# Editing a nanobody against a Salinispora transposase

The target was a transposase from Salinispora, possibly a single domain of that protein. Its site combined a helical stretch bearing acidic and aromatic side chains with the neighbouring loops.

Target sequence: MATHARPRLGLSTVQLCNRMILSARRIITEHWPRVDRCPICGSGWPCPPTETAYDYLATVGQGNWVPPQRAGSRR

Starting nanobody, 117 residues: DVQLVESGGGVVQPGGSLRLSCVASGYTLSSYSMGWYRQAPGKEREKVAHIFTAGGTTYADSAKGRFTISRDESKNTVYLQMNSLRPEDTAAYYCRALISSTREDYWGQGTLVTVSS

Structure prediction before any mutation:
């Protein structure tokens, strides 16, 4: 999807916000460390994309969100 | 260069409370996030809480509802309020600072918390 081509179908402010929340949560989940490093960035937690995602979530009152943890996964 | 000094550890009974403090010196601009980690004997170090630059907070499942991380930017100090303490909270607690612009990672020397009856 081209960054210069924006919503042309009239997404509401709420719909855009929900999409950004889901995107931030996806970033946090995908960048969650395995052992001690982000599997995408190679950085220690929190990596720069994780920091940006949490800063966004704080603006919408969701800065406390964390990915679900399961048996067999770490941190 | 940043130095972190923890304080507030001690011995308390189950159900008690402690407030840990972590003072950062080195006087960098407020572009860092801070966290608390703990390590019990024979276990791996684990994250307890983290506070991001914009004020978002995250907690380990074991800490949620009982622990609160907060920051006083004017004093370069981060706190961990620990309530309803349990014996399994017994550990050395370490403060961590991550400088966003340089990715430099700093750790304190730790403060010991013992919860026993």
């Amino acid at each position: 999807m081209a960054t210069h081509a924006r919503p042309r179908l009239g997404l509401s402010t709420v719909q855009l916000c929900n999409r950004m929340i889901l995107s931030a949560r996806r970033i946090i989940t995908e960048h969650w460390p395995r052992v001690d490093r982000c599997p995408i960035c190679g950085s220690g937690w929190p990596c720069p994309p994780t920091e940006t995602a949490y800063d966004y979530l704080a603006t919408v009152g969701q800065g406390n969100w964390v990915p679900p943890q399961r048996a067999g996964s770490r941190r | 260069d940043v130095q972190l000094v923890e304080s507030g550890g001690g011995v308390v009974q189950p159900g008690g409370s402690l407030r840990l403090s972590c003072v950062a010196s080195g006087y960098t601009l407020s572009s860092y996030s801070m966290g608390w980690y703990r390590q019990a004997p024979g276990k791996e170090r684990e994250k307890v809480a983290h506070i991001f630059t914009a004020g978002g907070t995250t907690y380990a499942d074991s800490a949620k509802g009982r622990f609160t991380i907060s920051r006083d930017e004017s004093k370069n100090t981060v706190y961990l309020q620990m309530n309803s303490l349990r014996p399994e909270d017994t550990a050395a607690y370490y403060c961590r600072a991550l400088i966003s612009s340089t990715r430099e990672d700093y750790w304190g020397q730790g403060t010991l918390v013992t919860v026993s009856s």

All structures and binding outcomes here were predicted by computation, and none was measured in an experiment. Residues are numbered sequentially along each chain, not by an antibody scheme.

At the start, the binder's CDR2 loop lay against target residues from Trp45 to Val66, while CDR3 met the stretch from Gly44 to Glu51. Each variant was built on and compared with the baseline, the best design up to that point.

## T53E and T57Q

T53E with T57Q was predicted to bind far worse, and no reliable pose emerged. Binder Thr57 had hydrogen-bonded to target Gly63 and Asn64, while Thr53 had grazed target Asp55. A glutamate beside that aspartate may have been repelled.

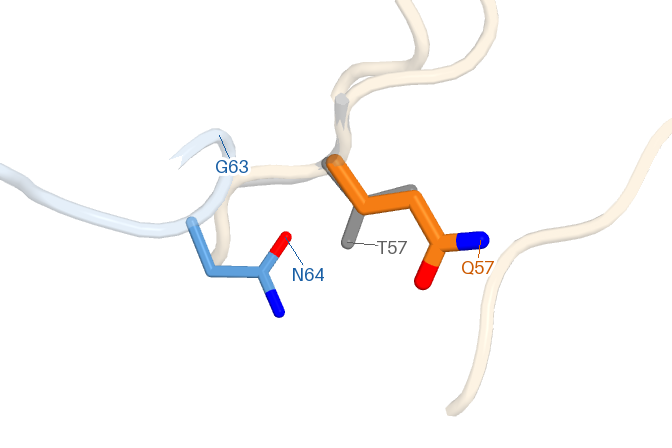
T57Q overlaid on the baseline pose near target Gly63 and Asn64, with the old side chain gray, the new one orange and the target blue. Each close-up shows one of several predicted models, with close polar atoms joined by dashes; some don't hold up in repeat predictions, and the text doesn't count them.

## R96E and L98V

The R96E and L98V variant ranked far lower and could not be placed with confidence. Binder Arg96 had hydrogen-bonded to the backbone of target Trp45, and Leu98 had rested on target Pro46. Glutamate cannot replace arginine as a donor, and valine may have been too short.

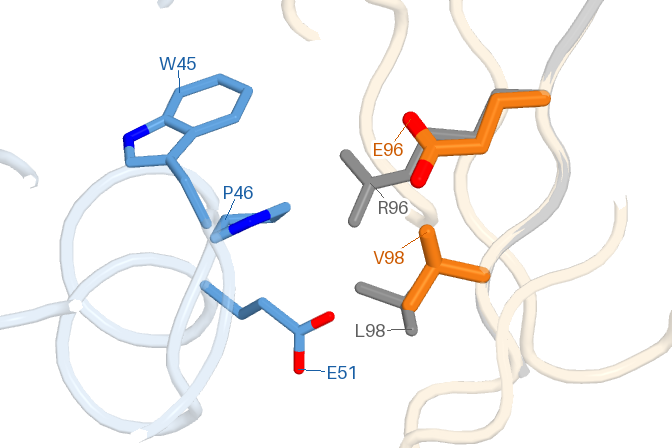
L98V and R96E overlaid on the baseline pose, with target Trp45, Pro46 and Glu51.

## G56N and L98E

G56N with L98E was predicted to weaken binding greatly, leaving the pose uncertain. Binder Gly56 had lain near target Ala58, Gly63 and Asn64, perhaps with little room for a side chain. A charged glutamate probably also suited target Pro46 less well than leucine had.

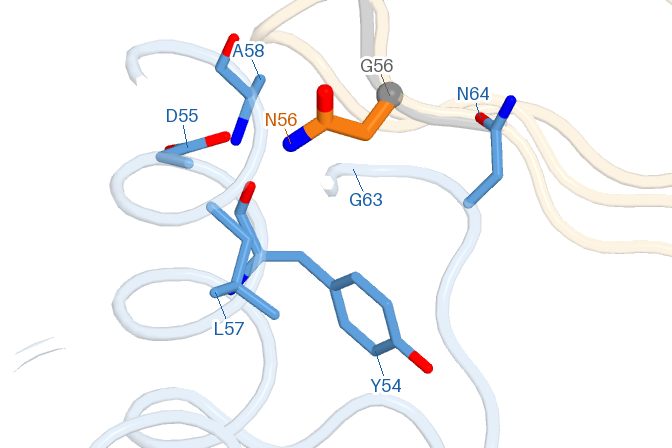
G56N overlaid on the baseline pose, near target Ala58, Gly63 and Asn64.

## T57G, T58K and R96K

Together, T57G, T58K and R96K were far inferior by the score. The original residues had supplied hydrogen bonds to both target loops and, through binder Thr58, packing against target Tyr54 and Val66. With no dependable pose, the damage could not be traced to one contact.

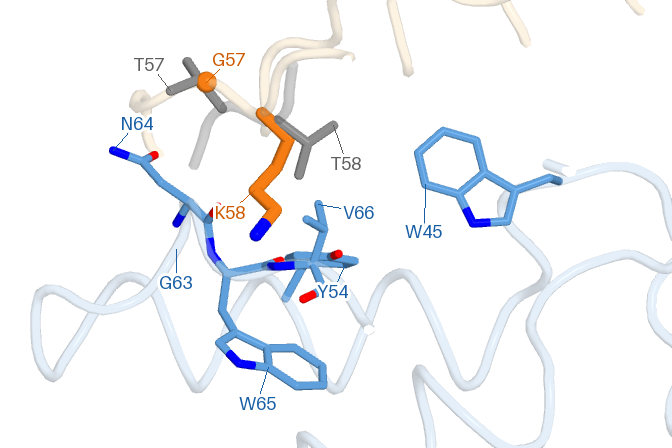
T58K and T57G overlaid on the baseline pose, with target Tyr54, Gly63, Asn64 and Val66.

## S33R, F52Y and S100G

S33R, F52Y and S100G were predicted to be very harmful, and the binder's placement became doubtful. Its Phe52 had nestled among target Trp45, Pro46, Glu51 and Tyr54, where the two serines made only glancing contact. An added hydroxyl or a bulky arginine may have crowded this patch.

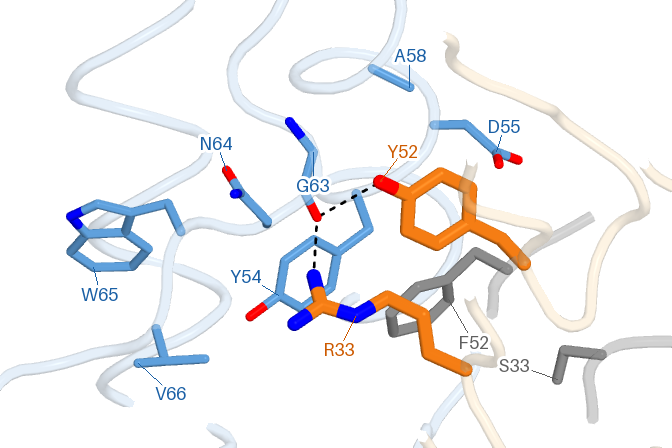
F52Y and S33R, with target residues including Tyr54, Asp55 and Asn64.

## F52I and T57Q

F52I with T57Q ranked far lower and gave no convincing complex. Branched isoleucine may have covered the target less well than the flat ring of binder Phe52, although the other edit could have disturbed the bonds to target Gly63 and Asn64.

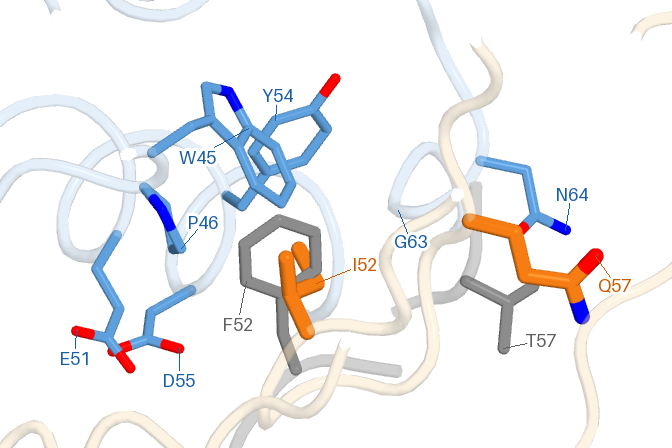
F52I and T57Q, with target Trp45, Pro46, Tyr54, Gly63 and Asn64.

## H50N, T58L and R103A

The H50N, T58L and R103A variant was predicted to bind worse, so the starting design remained the baseline. Binder His50 had touched target Trp45 and Pro46, Thr58 had met target Tyr54 and Val66, and Arg103 had formed a salt bridge with target Glu51. Alanine could not keep that bridge, but the new pose was too uncertain to explain the result.

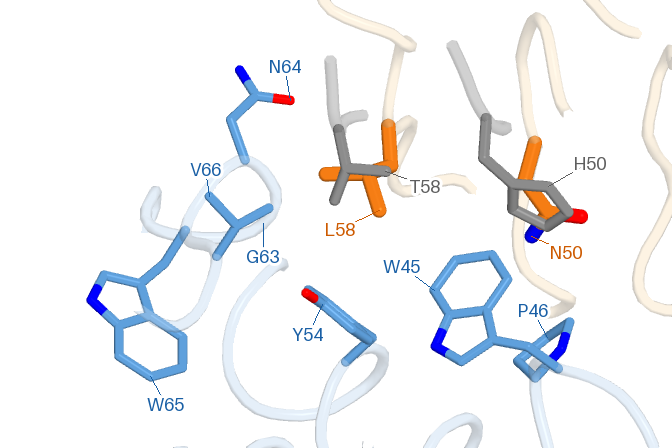
T58L and H50N, with target Trp45, Pro46, Tyr54 and Val66.

## T53R, A54L and T57Y

T53R, A54L and T57Y were predicted to strengthen binding greatly, and all three entered the baseline. Binder Arg53 formed a salt bridge with target Asp55, which threonine had scarcely reached. Leu54 kept alanine's backbone hydrogen bond and packing with the same aspartate.

Binder Tyr57 retained the backbone pairing with target Gly63 and a hydrogen bond to Asn64, while trading a backbone bond to that asparagine for packing. Binder Ser33 also gained a hydrogen bond to target Glu51. Charge pairing and a broader contact surface plausibly helped, though no edit was tested alone.

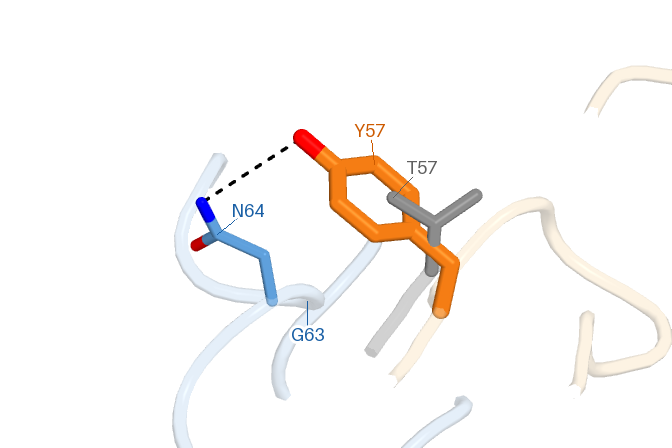
T57Y beside target Gly63 and Asn64.

## S33G, F52S and Y57E

S33G, F52S and Y57E ranked far below the new baseline, without a trustworthy pose. They removed the hydroxyl bonded to target Glu51 and the rings lying against target Tyr54 and Asn64, probably stripping away too much contact surface.

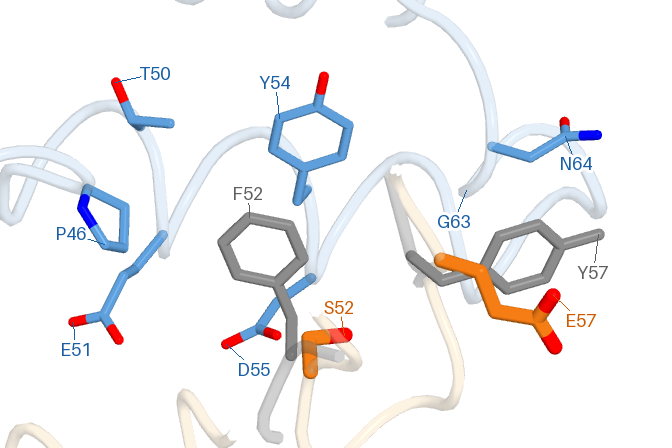
F52S and Y57E overlaid on the baseline pose, with target Pro46, Glu51, Tyr54 and Asn64.

## R53Y and L54N

R53Y with L54N was predicted to bind far worse, and its position on the target was unresolved. Both replaced residues had contacted target Asp55. Neutral tyrosine could not preserve the salt bridge, a likely part of the loss.

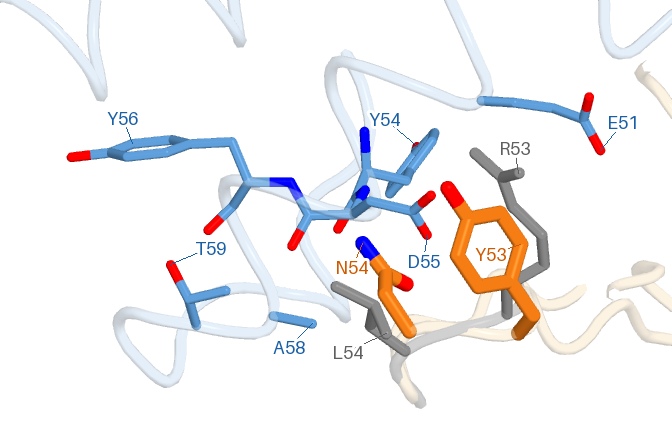
R53Y and L54N overlaid on the baseline pose, near target Asp55, Ala58 and Thr59.

## T28S, I99D and R103E

The T28S, I99D and R103E variant ranked higher and became the baseline. Binder position 28 made no lasting contact before or after. Glu103 lost arginine's contacts, including the salt bridge to target Glu51, and Asp99 put a like charge near that same glutamate.

Meanwhile, binder Ser100 gained packing against target Cys47 and Pro48, and Arg53 gained a backbone hydrogen bond to target Asp55. These may have offset the apparently unfavorable charges, but the contacts did not fully explain the gain.

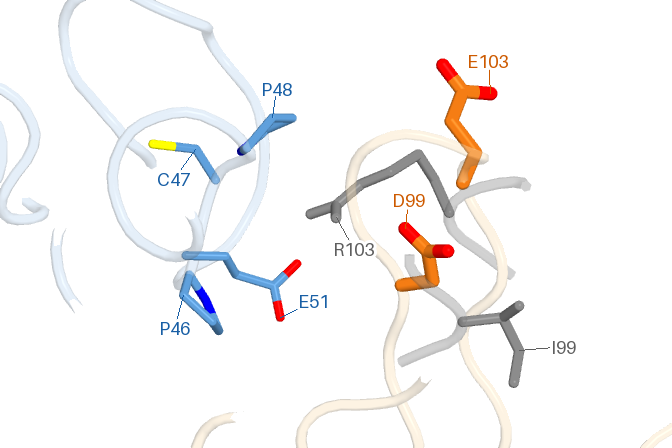
R103E and I99D, with target Pro46, Cys47, Pro48 and Glu51.

## F52E, L54F and T58S

F52E, L54F and T58S were predicted to be very harmful, yielding no credible pose. An acid replaced the binder's ring beside target Glu51, and serine offered less surface to target Trp45, Tyr54 and Val66. Either could have hurt, as could extra bulk beside target Asp55.

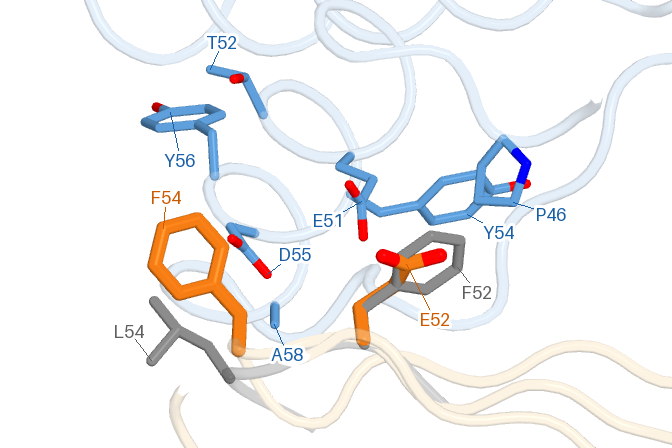
F52E and L54F overlaid on the baseline pose, with target Pro46, Glu51, Tyr54 and Asp55.

## T58F, S100W and S101M

The T58F, S100W and S101M variant was far inferior by the score. Binder Phe58 kept target Trp45 and reached Trp32 but lost Tyr54 and Val66. Binder Trp100 and Met101 gave up the serines' contacts with target Cys47, Pro48 and Glu51, and binder His50 no longer met target Trp45. The larger side chains apparently fitted poorly.

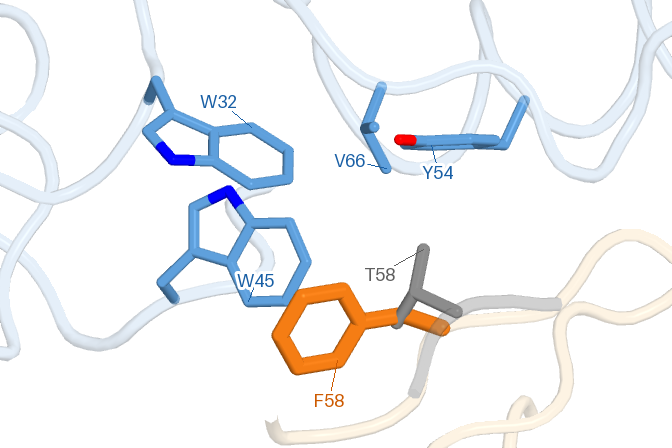
T58F among target Trp32, Trp45, Tyr54 and Val66.

## R53T, L54G and D99I

R53T, L54G and D99I were predicted to weaken binding sharply, and no firm placement was found. Removing the negative charge near target Glu51 seemingly could not compensate for losing the arginine and leucine side chains at target Asp55.

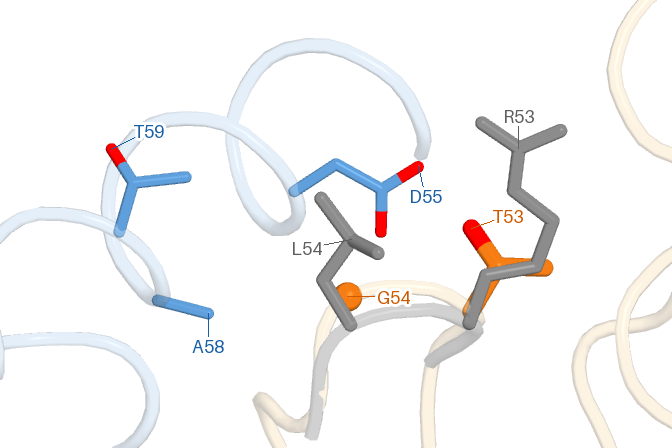
L54G and R53T overlaid on the baseline pose, with target Asp55, Ala58 and Thr59.

## Y57F, L98Y and D99E

Y57F, L98Y and D99E ranked lower. Lacking a hydroxyl, binder Phe57 lost the hydrogen bond to target Asn64 but kept its other contacts. Binder Tyr98 still lay on target Pro46, and Glu99 remained near target Glu51. The missing bond was a plausible cause, though it was not isolated.

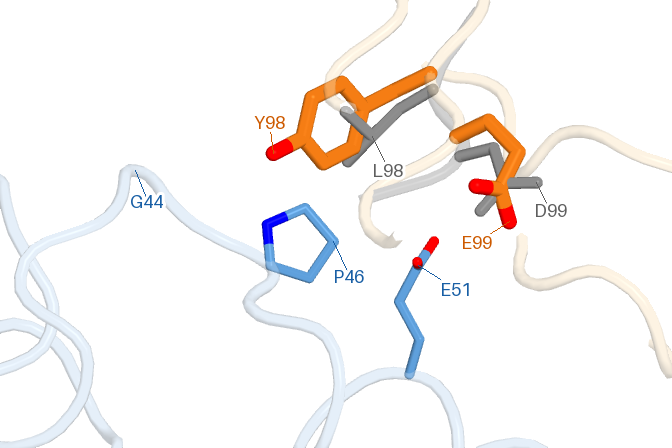
L98Y and D99E, with target Gly44, Pro46 and Glu51.

## T58S, L98V and S101N

The T58S, L98V and S101N variant was predicted to bind far worse. Binder Ser58 held only target Trp45, Val98 merely brushed target Pro46 and Glu51, and Asn101 lost target Pro48. The hydrogen bond from binder Tyr57 to target Asn64 also disappeared. Despite some new contacts elsewhere in CDR3, the shorter side chains at 58 and 98 probably loosened the fit.

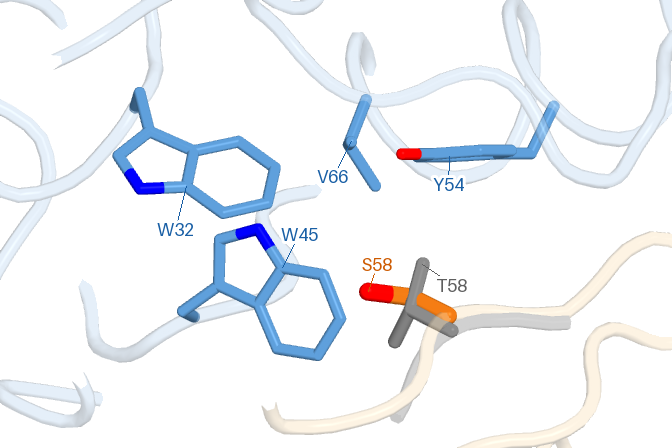
T58S among target Trp32, Trp45, Tyr54 and Val66.

## F52E, R96V and D99N

F52E, R96V and D99N ranked far lower, with no reliable complex. The binder lost both its central ring and its hydrogen-bond donor to the backbone of target Trp45, which may have masked any effect of neutralizing position 99.

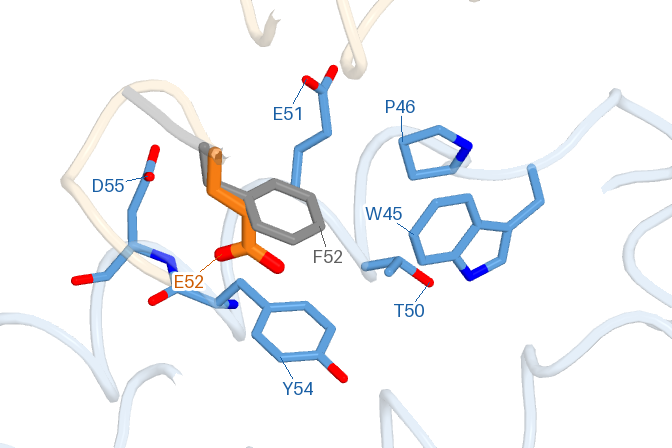
F52E overlaid on the baseline pose, with target Trp45, Pro46, Glu51 and Tyr54.

## T58V and D99N

T58V with D99N was predicted to be helpful, and both edits were kept. Valine, similar to threonine in shape but nonpolar, preserved the packing against target Trp45, Tyr54 and Val66. Binder Asn99 only skimmed target Glu51 and no longer presented a like charge. A better hydrophobic match, reduced repulsion or both could explain the gain.

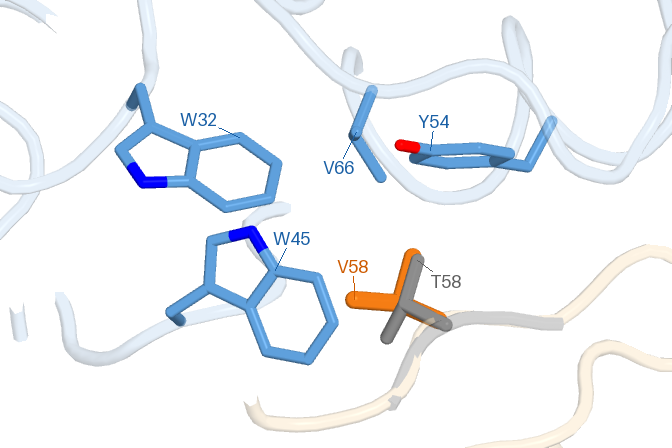
T58V among target Trp32, Trp45, Tyr54 and Val66.

## What this target wants from a binder

The best design carried T28S, T53R, A54L, T57Y, T58V, I99N and R103E. It ranked far higher than the start, and its interface was predicted with confidence.

Final sequence: DVQLVESGGGVVQPGGSLRLSCVASGYSLSSYSMGWYRQAPGKEREKVAHIFRLGGYVYADSAKGRFTISRDESKNTVYLQMNSLRPEDTAAYYCRALNSSTEEDYWGQGTLVTVSS

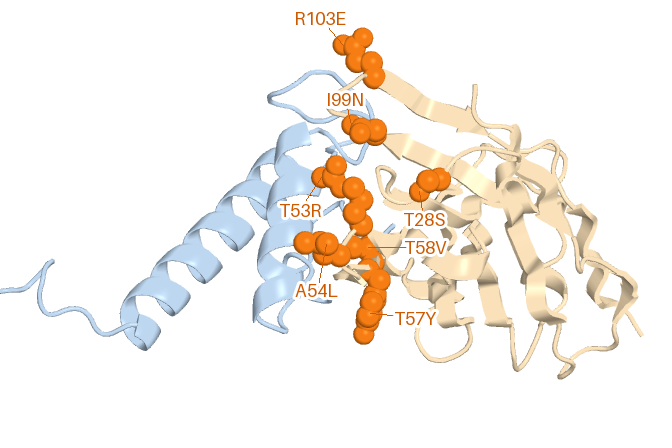
The whole final complex, with the target pale blue, the binder pale orange and side chains that differ from the start as orange spheres.

The predictions favored an interface centred on the binder's CDR2: Phe52 against target Trp45, Pro46, Glu51 and Tyr54, and a positive Arg53 with neighbouring Leu54 at target Asp55. They also favored a ring with a hydroxyl at binder position 57, facing target Asn64, and a compact, branched side chain at 58.

Around this core, binder Lys47, His50 and Leu98 covered target Trp45 and Pro46, while binder Arg96 bonded to the backbone there. Small hydroxyl-bearing residues at binder positions 33 and 100 engaged target Glu51, with a neutral residue nearby at 99.

Because the edits came in groups, individual preferences remain inferences. With that caution, the predictions argued against replacing binder Phe52, Arg53 or Arg96, shortening or charging Leu98, putting serine or a large residue at 58, and adding bulk at 100 and 101.